# Editing a minibinder against ribonuclease VapC

The target is ribonuclease VapC from Polaromonas sp.

Target sequence: MLPDTNILVAAYRSDHVHHASASQWLKRYLDEAAESQRLVLPMQVVSGFMRLVTNARIFSNATPFAQAVEFIDWLLSDPKVQLLGSSSEWPAMRQLVIDKQLAANHIPDAWLAALAISLSEPFVTFDKGFRQLLPRSLLVLLPS

Starting binder: SEEEAELIEELRERFGAEDPDERLRALRAFPNFLPAVRRQKEQGGEFVLDIAARYLRRRYRAQ

A model of the two together, with the target as the first chain:
């Protein structure tokens, strides 16, 4: 499973509107996932998480940077949780761009979709717009 | 303190059916852990306690 940035933000921030949905999903996944299943955290997702939870313009009690790091460290302590740099996602990314007639603002989402395709990991998000990028077998939509 | 005792009990519940003495030994092995859990609970509420218990159990057993 490969979560969108907003899944991590919502799971971590108890004042997020989707906290119940995201936190229940993440808890259940970590409790029930087989030893062969993974929680894949791309660098861009972790980067987005740290940028958003520390932003006082978004959260009135913004997370200090040290606490955001600590939470990620706690997640990564689980051998099923993998921090991922780059992978072989470029072939899938170029094919999405060729096939889907994307606008410029879709490019960040297309990179996440390409990564999910290249890894064969279901992508978890609140955003129904990913239906344009991913087959049903690689998309888990949480209620919003 | 009273707040720390409550956190210890909440972490105890999330350790599951494991040996109660193992949990106490794990908390003693990492004395800065409870202050960290207290701060994290302010951000993530009950969810962070689940993650914290998983982290503590894993780190202790890796010793």
């Amino acid at each position: 499973m490969l979560p969108d940035t907003n899944i991590l933000v919502a799971a971590y921030r108890s004042d997020h509107v989707h906290h119940a949905s995201a936190s229940q999903w993440l808890k259940r996944y970590l409790d029930e996932a087989a030893e062969s299943q993974r929680l894949v955290l791309p660098m861009q997702v972790v980067s987005g998480f740290m940028r958003l939870v520390t932003n006082a313009r978004i959260f009135s009690n913004a997370t200090p940077f040290a606490q955001a790091v600590e939470f990620i460290d706690w997640l990564l302590s689980d051998p099923k949780v993998q921090l991922l740099g780059s992978s072989s996602e470029w072939p899938a990314m170029r094919q999405l761009v060729i096939d889907k007639q994307l606008a410029a603002n879709h490019i960040p989402d297309a990179w996440l979709a390409a990564l999910a395709i290249s890894l064969s990991e279901p992508f978890v998000t609140f955003d129904k717009g990913f239906r344009q990028l991913l087959p049903r077998s690689l998309l888990v939509l949480l209620p919003s | 303190s009273e707040e720390e005792a409550e956190l210890i009990e909440e972490l105890r519940e999330r350790f599951g059916a494991e040996d109660p003495d193992e949990r106490l030994r794990a908390l003693r092995a990492f004395p800065n852990f409870l202050p960290a859990v207290r701060r994290q609970k302010e951000q993530g509420g009950e969810f962070v306690l689940d993650i914290a218990a998983r982290y503590l159990r894993r780190r202790y057993r890796a010793q």

Every structure and outcome here is a computed prediction, not a laboratory measurement.

## Around the target's Trp74 and Lys27

Round 1 makes Phe33Arg/Asp50Glu in the starting binder, our initial baseline. The binder's Phe33 rests against target Trp74, and its Asp50 against target Lys27. The variant is predicted to be a severely compromised binder. No reliable bound arrangement emerges, though putting a charge in place of an aromatic contact may contribute.

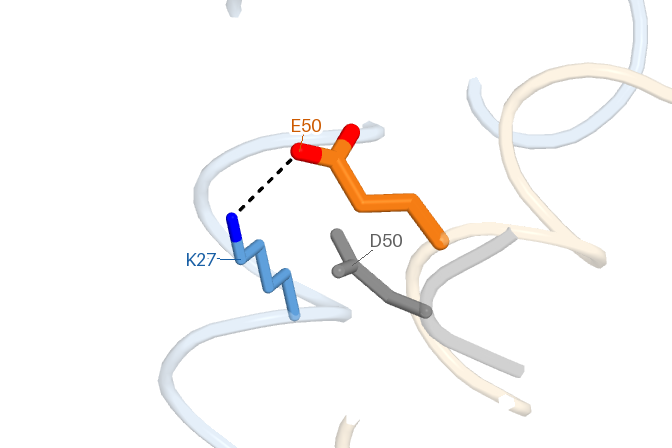
Asp50Glu beside target Lys27, with the old side chain gray, the new one orange and the target blue. The close-ups each come from a single predicted structure, whose polar contacts are dashed; the description keeps to bonds found in a majority of the models.

Round 2 tries Gln43Pro/Ile51Met. Binder Gln43 touches target Tyr12 and hydrogen-bonds to Arg13, Thr63 and, through its backbone, Ser14. Binder Ile51 nestles against target Phe71, Trp74 and Leu75. The bottom line is far poorer predicted binding. The binder's placement is uncertain, but proline, which constrains the backbone, could disturb the Ser14 bonds.

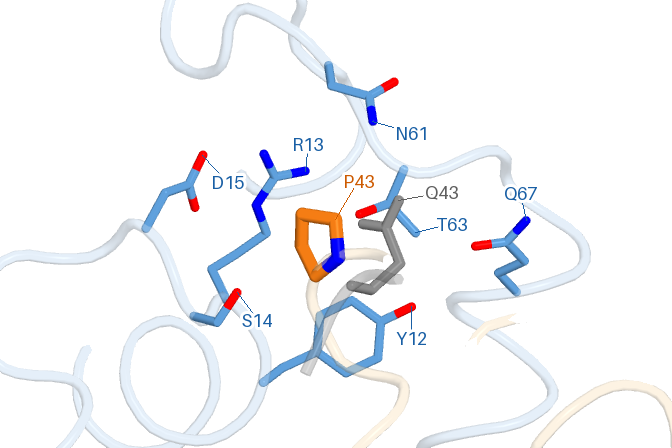
Gln43Pro with target Tyr12, Arg13, Ser14 and Thr63.

Round 3 brings Asp50Gly/Arg58Lys. Binder Asp50 touches target Lys27, while binder Arg58 lies along target Ser77, Asp78 and Pro79, bonding to the serine's backbone and forming a salt bridge with the aspartate. The expected effect is much weaker binding. There is no dependable complex to inspect; glycine's flexibility may unsettle this part of the binder's fourth helix.

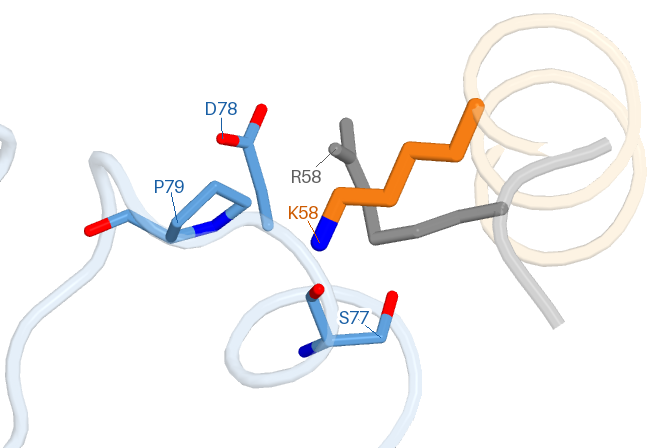
Arg58Lys, laid onto the baseline's pose, with target Ser77, Asp78 and Pro79.

## Target Tyr12 and the neighboring helices

Round 4 tests Gln40Asn/Gln43Arg. Binder Gln40 hydrogen-bonds to target Tyr12, Glu70 and the Gln67 backbone, and binder Gln43 to target Arg13, Ser14 and Thr63. The computed verdict is that binding is destabilized. Asn40 keeps the Tyr12 and Glu70 bonds but loses the one to Gln67. Arg43 finds new partners, including target Asn61, yet sits near the positive Arg13, so repulsion may offset its gains.

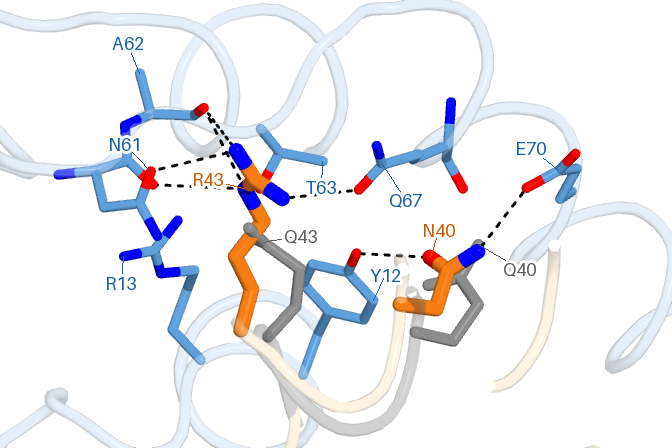
Gln40Asn/Gln43Arg with target Tyr12, Arg13, Asn61, Gln67 and Glu70.

Round 5 is Gln40Ser/Phe47Tyr. Besides its hydrogen bonds, binder Gln40 leans on target Tyr12 and Trp74. Binder Phe47 covers target Ala11, Ser23, Leu26, Lys27 and Phe71. The variant is modelled as a much weaker binder. Its contacts cannot be trusted, but serine may be too short for glutamine's bonds, and tyrosine's hydroxyl may suit its patch poorly.

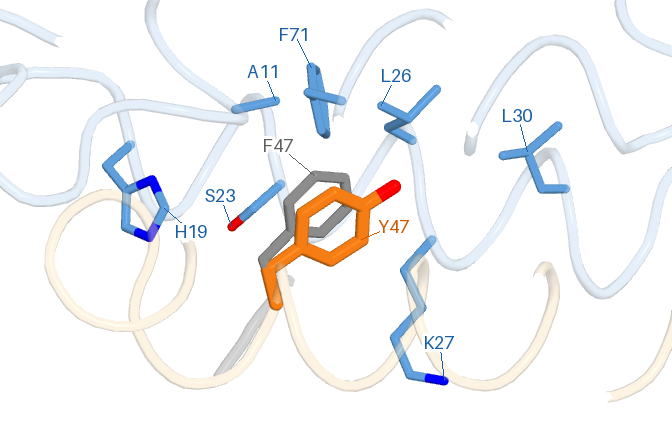
Phe47Tyr with target Ala11, Ser23, Leu26, Lys27 and Phe71.

Round 6 makes Val37Ile/Glu42Tyr in the binder's third helix. Val37 just grazes target Trp74, and Glu42 has no lasting target partner. The bottom line is a steep fall in predicted binding. No convincing complex forms, and the sparse original contacts do not explain why.

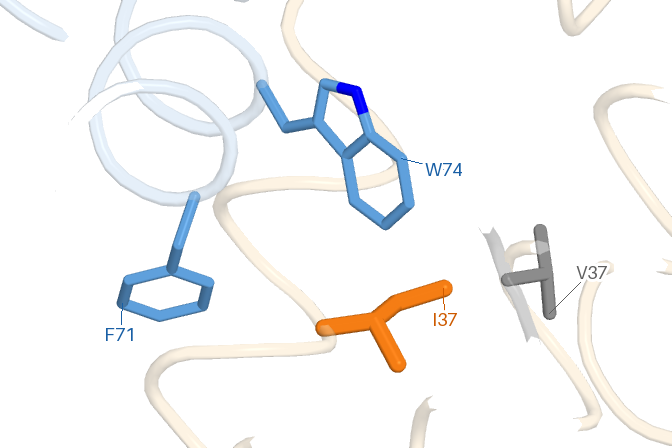
Val37Ile, laid onto the baseline's pose, with target Phe71 and Trp74.

## The target's acidic edge and Tyr12–Ser14 segment

Round 7 introduces Leu24Asp/Arg58Asn. Leu24, in the binder's second helix, makes no consistent target contact, while Arg58 holds the salt bridge to target Asp78. The expected effect is stronger binding, and both edits enter the baseline. Asp24 stays out of the interface. Asn58 keeps its contact and backbone bond with target Ser77 but gives up Asp78 and Pro79. That salt bridge appears dispensable, although the contacts do not explain the gain.

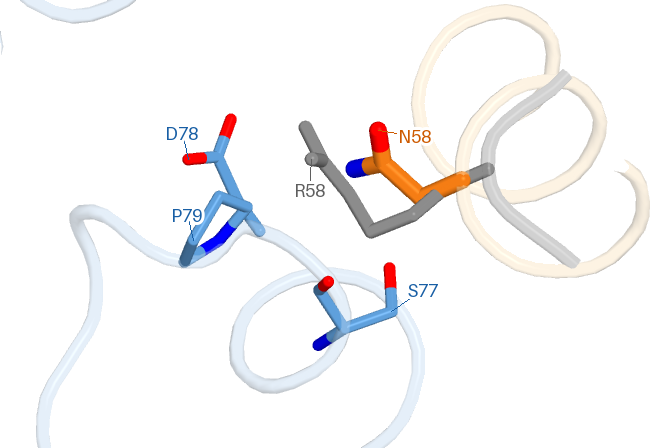
Arg58Asn with target Ser77, Asp78 and Pro79.

Round 8 tries Gln43Ser/Gly44Ile. Binder Gln43 bridges target Arg13 and Thr63, and binder Gly44 bonds backbone to backbone with target Tyr12. The computed verdict is less stable binding. Ser43 loses the Arg13 bond. Ile44 adds packing against target Tyr12 and Phe71, but binder Phe47 leaves Phe71 and binder Phe33 leaves target Trp74, suggesting that the added bulk shifts the fit.

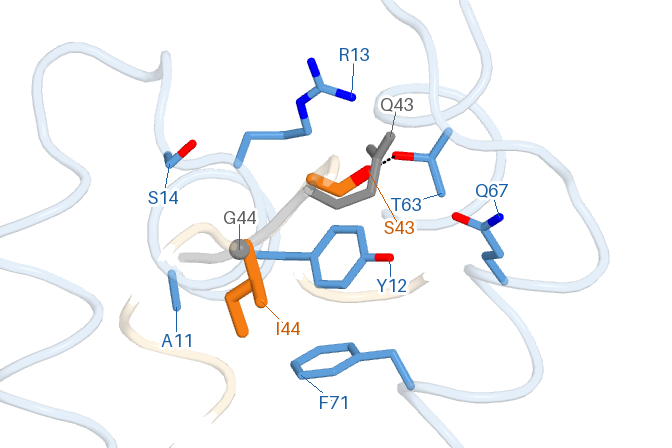
Gln43Ser/Gly44Ile with target Tyr12, Arg13, Ser14, Thr63 and Phe71.

Round 9 tests Glu42Ala/Arg54Lys. Binder Glu42 has no regular target partner. Binder Arg54 forms salt bridges with target Asp31 and Asp78 and bonds to the Leu30 backbone, close to the target's positive Lys80. The variant is predicted to bind about as well as the baseline, which stays unchanged. Lys54 keeps only the Asp31 bridge, and binder Gly44 loses its bond to target Tyr12. Less repulsion from Lys80 may compensate.

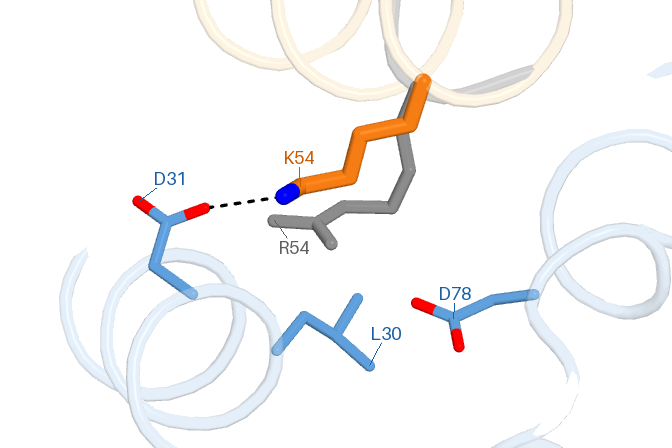
Arg54Lys with target Leu30, Asp31 and Asp78.

## The target's Ser23 patch and nearby loops

Round 10 makes Glu42Gln/Phe47Tyr. Binder Glu42 is unengaged, while binder Phe47 spans the patch around target Ser23. The bottom line is poorer predicted binding. Gln42 remains unengaged, Tyr47 loses target Ala11 and Phe71, and binder Gly44 loses its bond to target Tyr12. The extra hydroxyl may keep the ring from settling against those nonpolar neighbors.

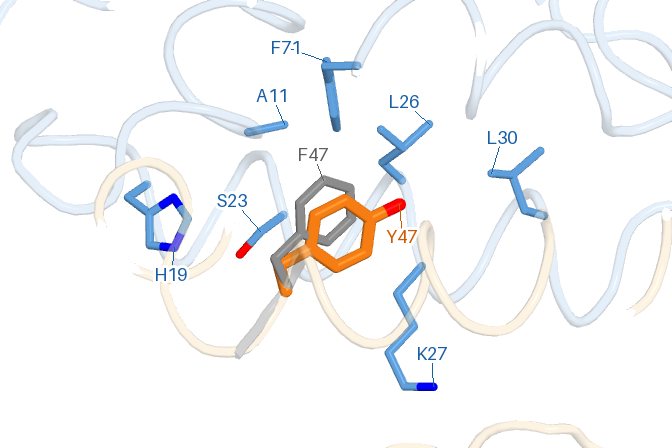
Phe47Tyr with target Ala11, Ser23, Leu26, Lys27 and Phe71.

Round 11 brings Arg39Tyr/Gln43His. The backbone of binder Arg39 bonds to target Gln67, and binder Gln43 links target Arg13, Ser14 and Thr63. Binding is expected to get much weaker. Tyr39 merely rests on Gln67. His43 bonds to the backbone of target Asn61 but drops all of glutamine's hydrogen bonds, which plausibly loosens the grip on these loops.

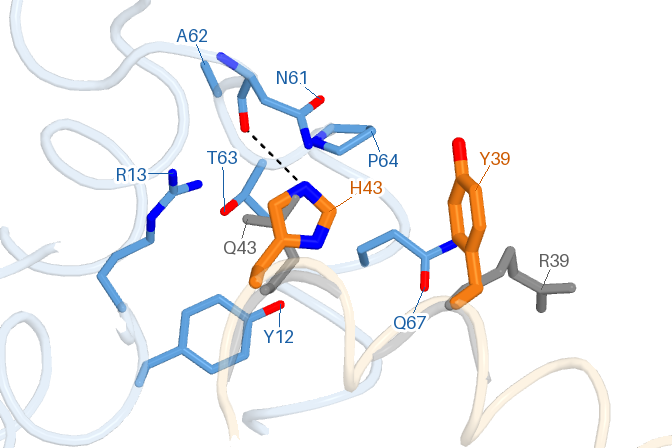
Arg39Tyr/Gln43His with target Tyr12, Asn61, Thr63, Pro64 and Gln67.

Round 12 is Gly44Asn/Tyr55Arg. Binder Gly44 has its backbone bond to target Tyr12, and binder Tyr55 lies against target Trp74 and Ser77. The computed verdict is strongly destabilizing for binding. Asn44 bonds to target Tyr12 and Ser14, but the original backbone pairing goes, and binder Gln40 and Gln43 stop packing against Tyr12. Arg55 keeps tyrosine's partners. Crowding near Tyr12 or the missing aromatic ring could be responsible.

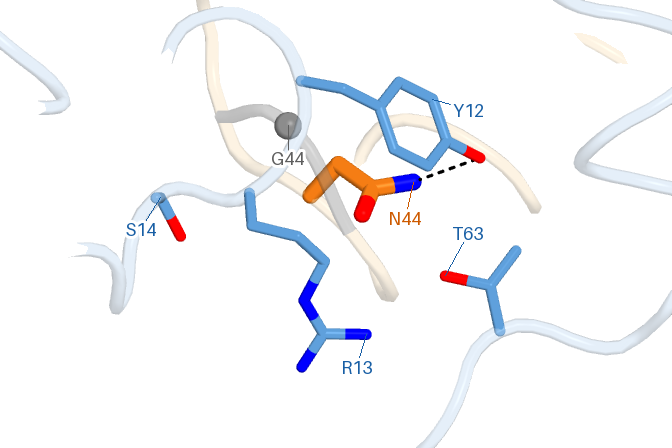
Gly44Asn with target Tyr12, Arg13, Ser14 and Thr63.

Round 13 tries Arg23Phe/Phe47Leu. Arg23, in the binder's second helix, has no stable target contact, while Phe47 reaches target Ala11, Ser23, Leu26, Lys27 and Phe71. The variant is predicted to be an improved binder and becomes the baseline. Phe23 stays off the interface, Leu47 touches only Ala11 and Ser23, and binder Phe33 leaves target Trp74. A smaller nonpolar side chain may fit more easily, but the contacts do not account for the gain, and either edit could matter.

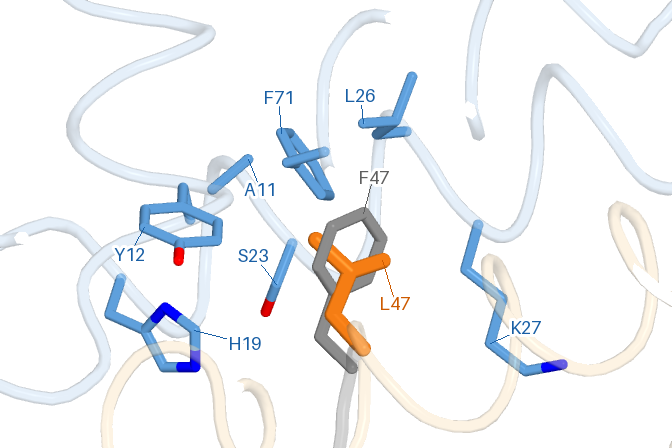
Phe47Leu with target Ala11, Ser23, Leu26, Lys27 and Phe71.

Round 14 tests Leu47Pro/Asn58Arg. Binder Leu47 touches target Ala11 and Ser23, and binder Asn58 touches target Ser77. The bottom line is essentially unchanged predicted binding, so neither edit is kept. Pro47 meets target His19 and Ser23, and Arg58 restores the bridge to target Asp78. Unless the edits cancel each other, that bridge again seems to add little.

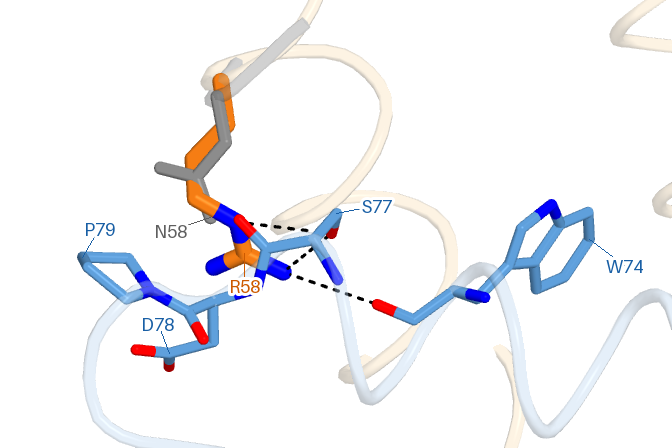
Asn58Arg with target Trp74, Ser77, Asp78 and Pro79.

## The face around target Phe71 and Trp74

Round 15 makes Leu47Tyr/Ala52Ile. Binder Leu47 sits by target Ala11 and Ser23, and binder Ala52 against target Trp74. The expected effect is far weaker binding. Tyr47 leaves Ala11, meets target His19 and Ala20, and bonds to target Gln24. Ile52 still touches Trp74, but binder Ile51 no longer does, and binder Asp50 loses its salt bridge with target Lys27. The larger side chains may be displacing the fourth helix.

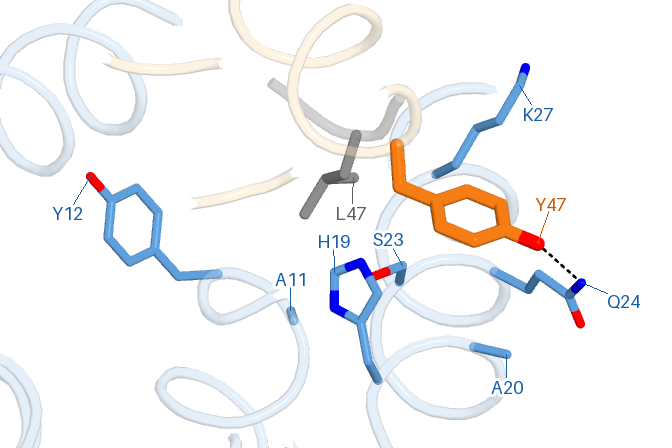
Leu47Tyr with target Ala11, His19, Ala20, Ser23 and Gln24.

Round 16 introduces Val48Trp/Arg54Tyr. Binder Val48 touches target Tyr12, and binder Arg54 ties together target Leu30, Asp31 and Asp78. The computed verdict is a large loss of binding stability. Trp48 reaches target Tyr12, Phe71 and Trp74, while binder Ile51 loses Phe71. Tyr54 hydrogen-bonds to Asp31 but, being neutral, forms no salt bridges. Both crowding and lost charge pairing are plausible causes.

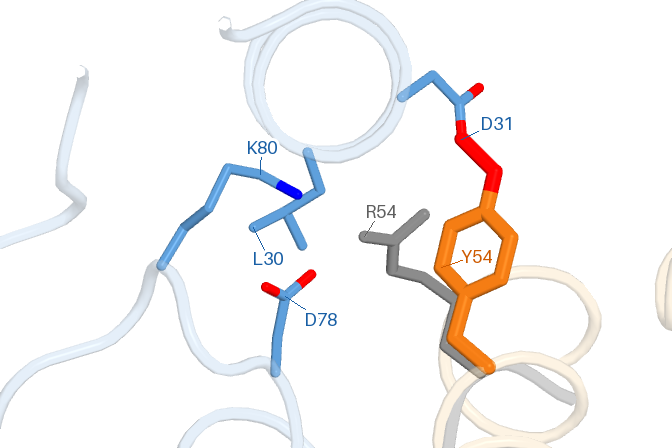
Arg54Tyr with target Leu30, Asp31, Asp78 and Lys80.

Round 17 is Ile51Leu/Ala52Ser. Binder Ile51 contacts target Phe71, Trp74 and Leu75, sharing Trp74 with binder Ala52. The variant is modelled as a badly compromised binder. Leu51 loses Trp74, as does binder Ala36, and binder Arg54 loses its bond to target Leu30. Ser52 stays against the tryptophan. This surface may prefer isoleucine's branching, or poorly accommodate serine's hydroxyl.

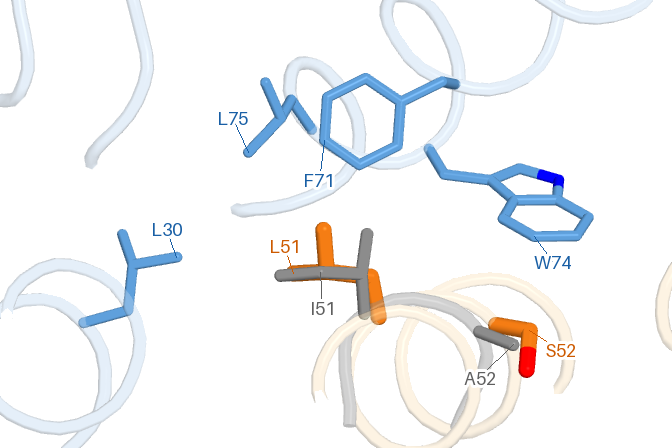
Ile51Leu/Ala52Ser with target Leu30, Phe71, Trp74 and Leu75.

Round 18 tries Ala36Tyr/Asp50Glu. Binder Ala36 touches target Trp74, and binder Asp50 pairs with target Lys27. The bottom line is weaker predicted binding. Tyr36 keeps Trp74 and adds target Glu70. Glu50 still touches Lys27 but loses the salt bridge and approaches the target's negative Asp31, so the longer side chain may trade attraction for repulsion.

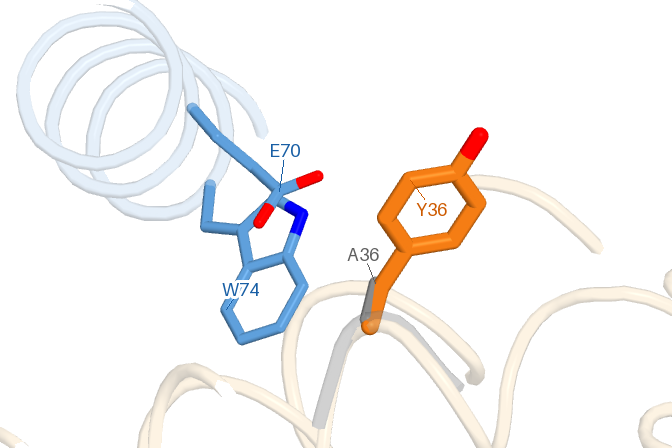
Ala36Tyr with target Glu70 and Trp74.

Round 19 tests Gln43Ile/Ala52Gly. Binder Gln43 hydrogen-bonds to target Arg13, Ser14 and Thr63, and binder Ala52 rests on target Trp74. Binding is expected to get stronger, and both edits are kept. Ile43 gives up the side-chain hydrogen bonds, preserves the backbone bonds to Ser14, and fits against target Tyr12, Arg13 and Thr63. Gly52 only brushes Trp74, while binder Phe33 regains it. Nonpolar packing at the loops, extra room for the tryptophan, or both may help.

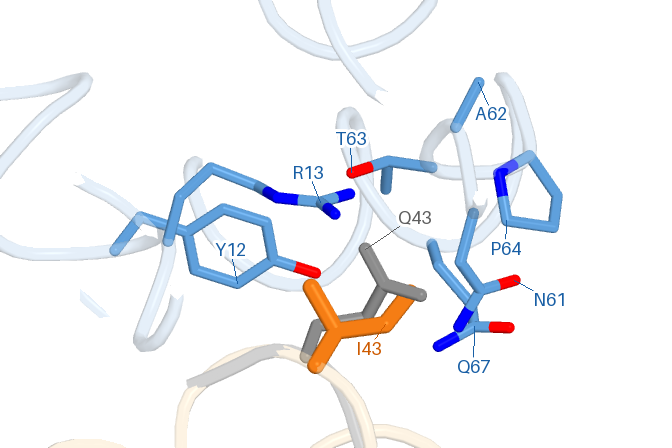
Gln43Ile with target Tyr12, Arg13 and Thr63.

## The whole interface

The best design comes from round 19 and carries Arg23Phe/Leu24Asp/Gln43Ile/Phe47Leu/Ala52Gly/Arg58Asn. It is predicted to bind far better than the starting design, with a confidently modelled interface.

Final binder: SEEEAELIEELRERFGAEDPDEFDRALRAFPNFLPAVRRQKEIGGELVLDIGARYLRNRYRAQ

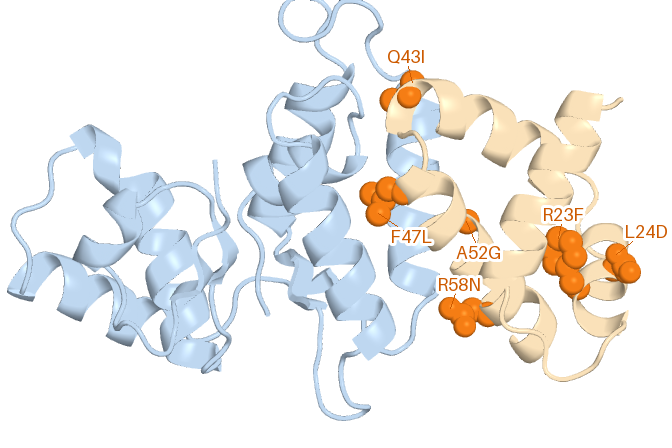
The final complex, with the target pale blue, the binder pale orange and side chains that differ from the start as orange spheres.

Because the edits come in pairs, preferences at single positions are inferences. The predictions favor a close, mostly nonpolar fit around target Trp74, supplied by binder Phe33, Ala36, Val37, Ile51 and Tyr55, with glycine or alanine at position 52. Near target Ala11 and Ser23, they favor a nonpolar residue such as leucine at binder position 47. Beside target Tyr12, they favor the binder's compact Gly44 and Val48.

The favored polar anchors are binder Gln40 for target Tyr12, Gln67 and Glu70, binder Asp50 for target Lys27, and a positive side chain at binder position 54 for target Asp31. Binder position 43 accommodates glutamine or isoleucine, with its backbone bonded to target Ser14. At position 58, asparagine against target Ser77 appears sufficient.

On the binder, the predictions argue against tyrosine at 47, added bulk at 44, 48 or 52, shorter side chains at 40, replacing Asp50 or Ile51, and removing the charge at 54. They also disfavor a positive charge beside target Arg13, and new contacts gained at the cost of the binder's Ile51 packing.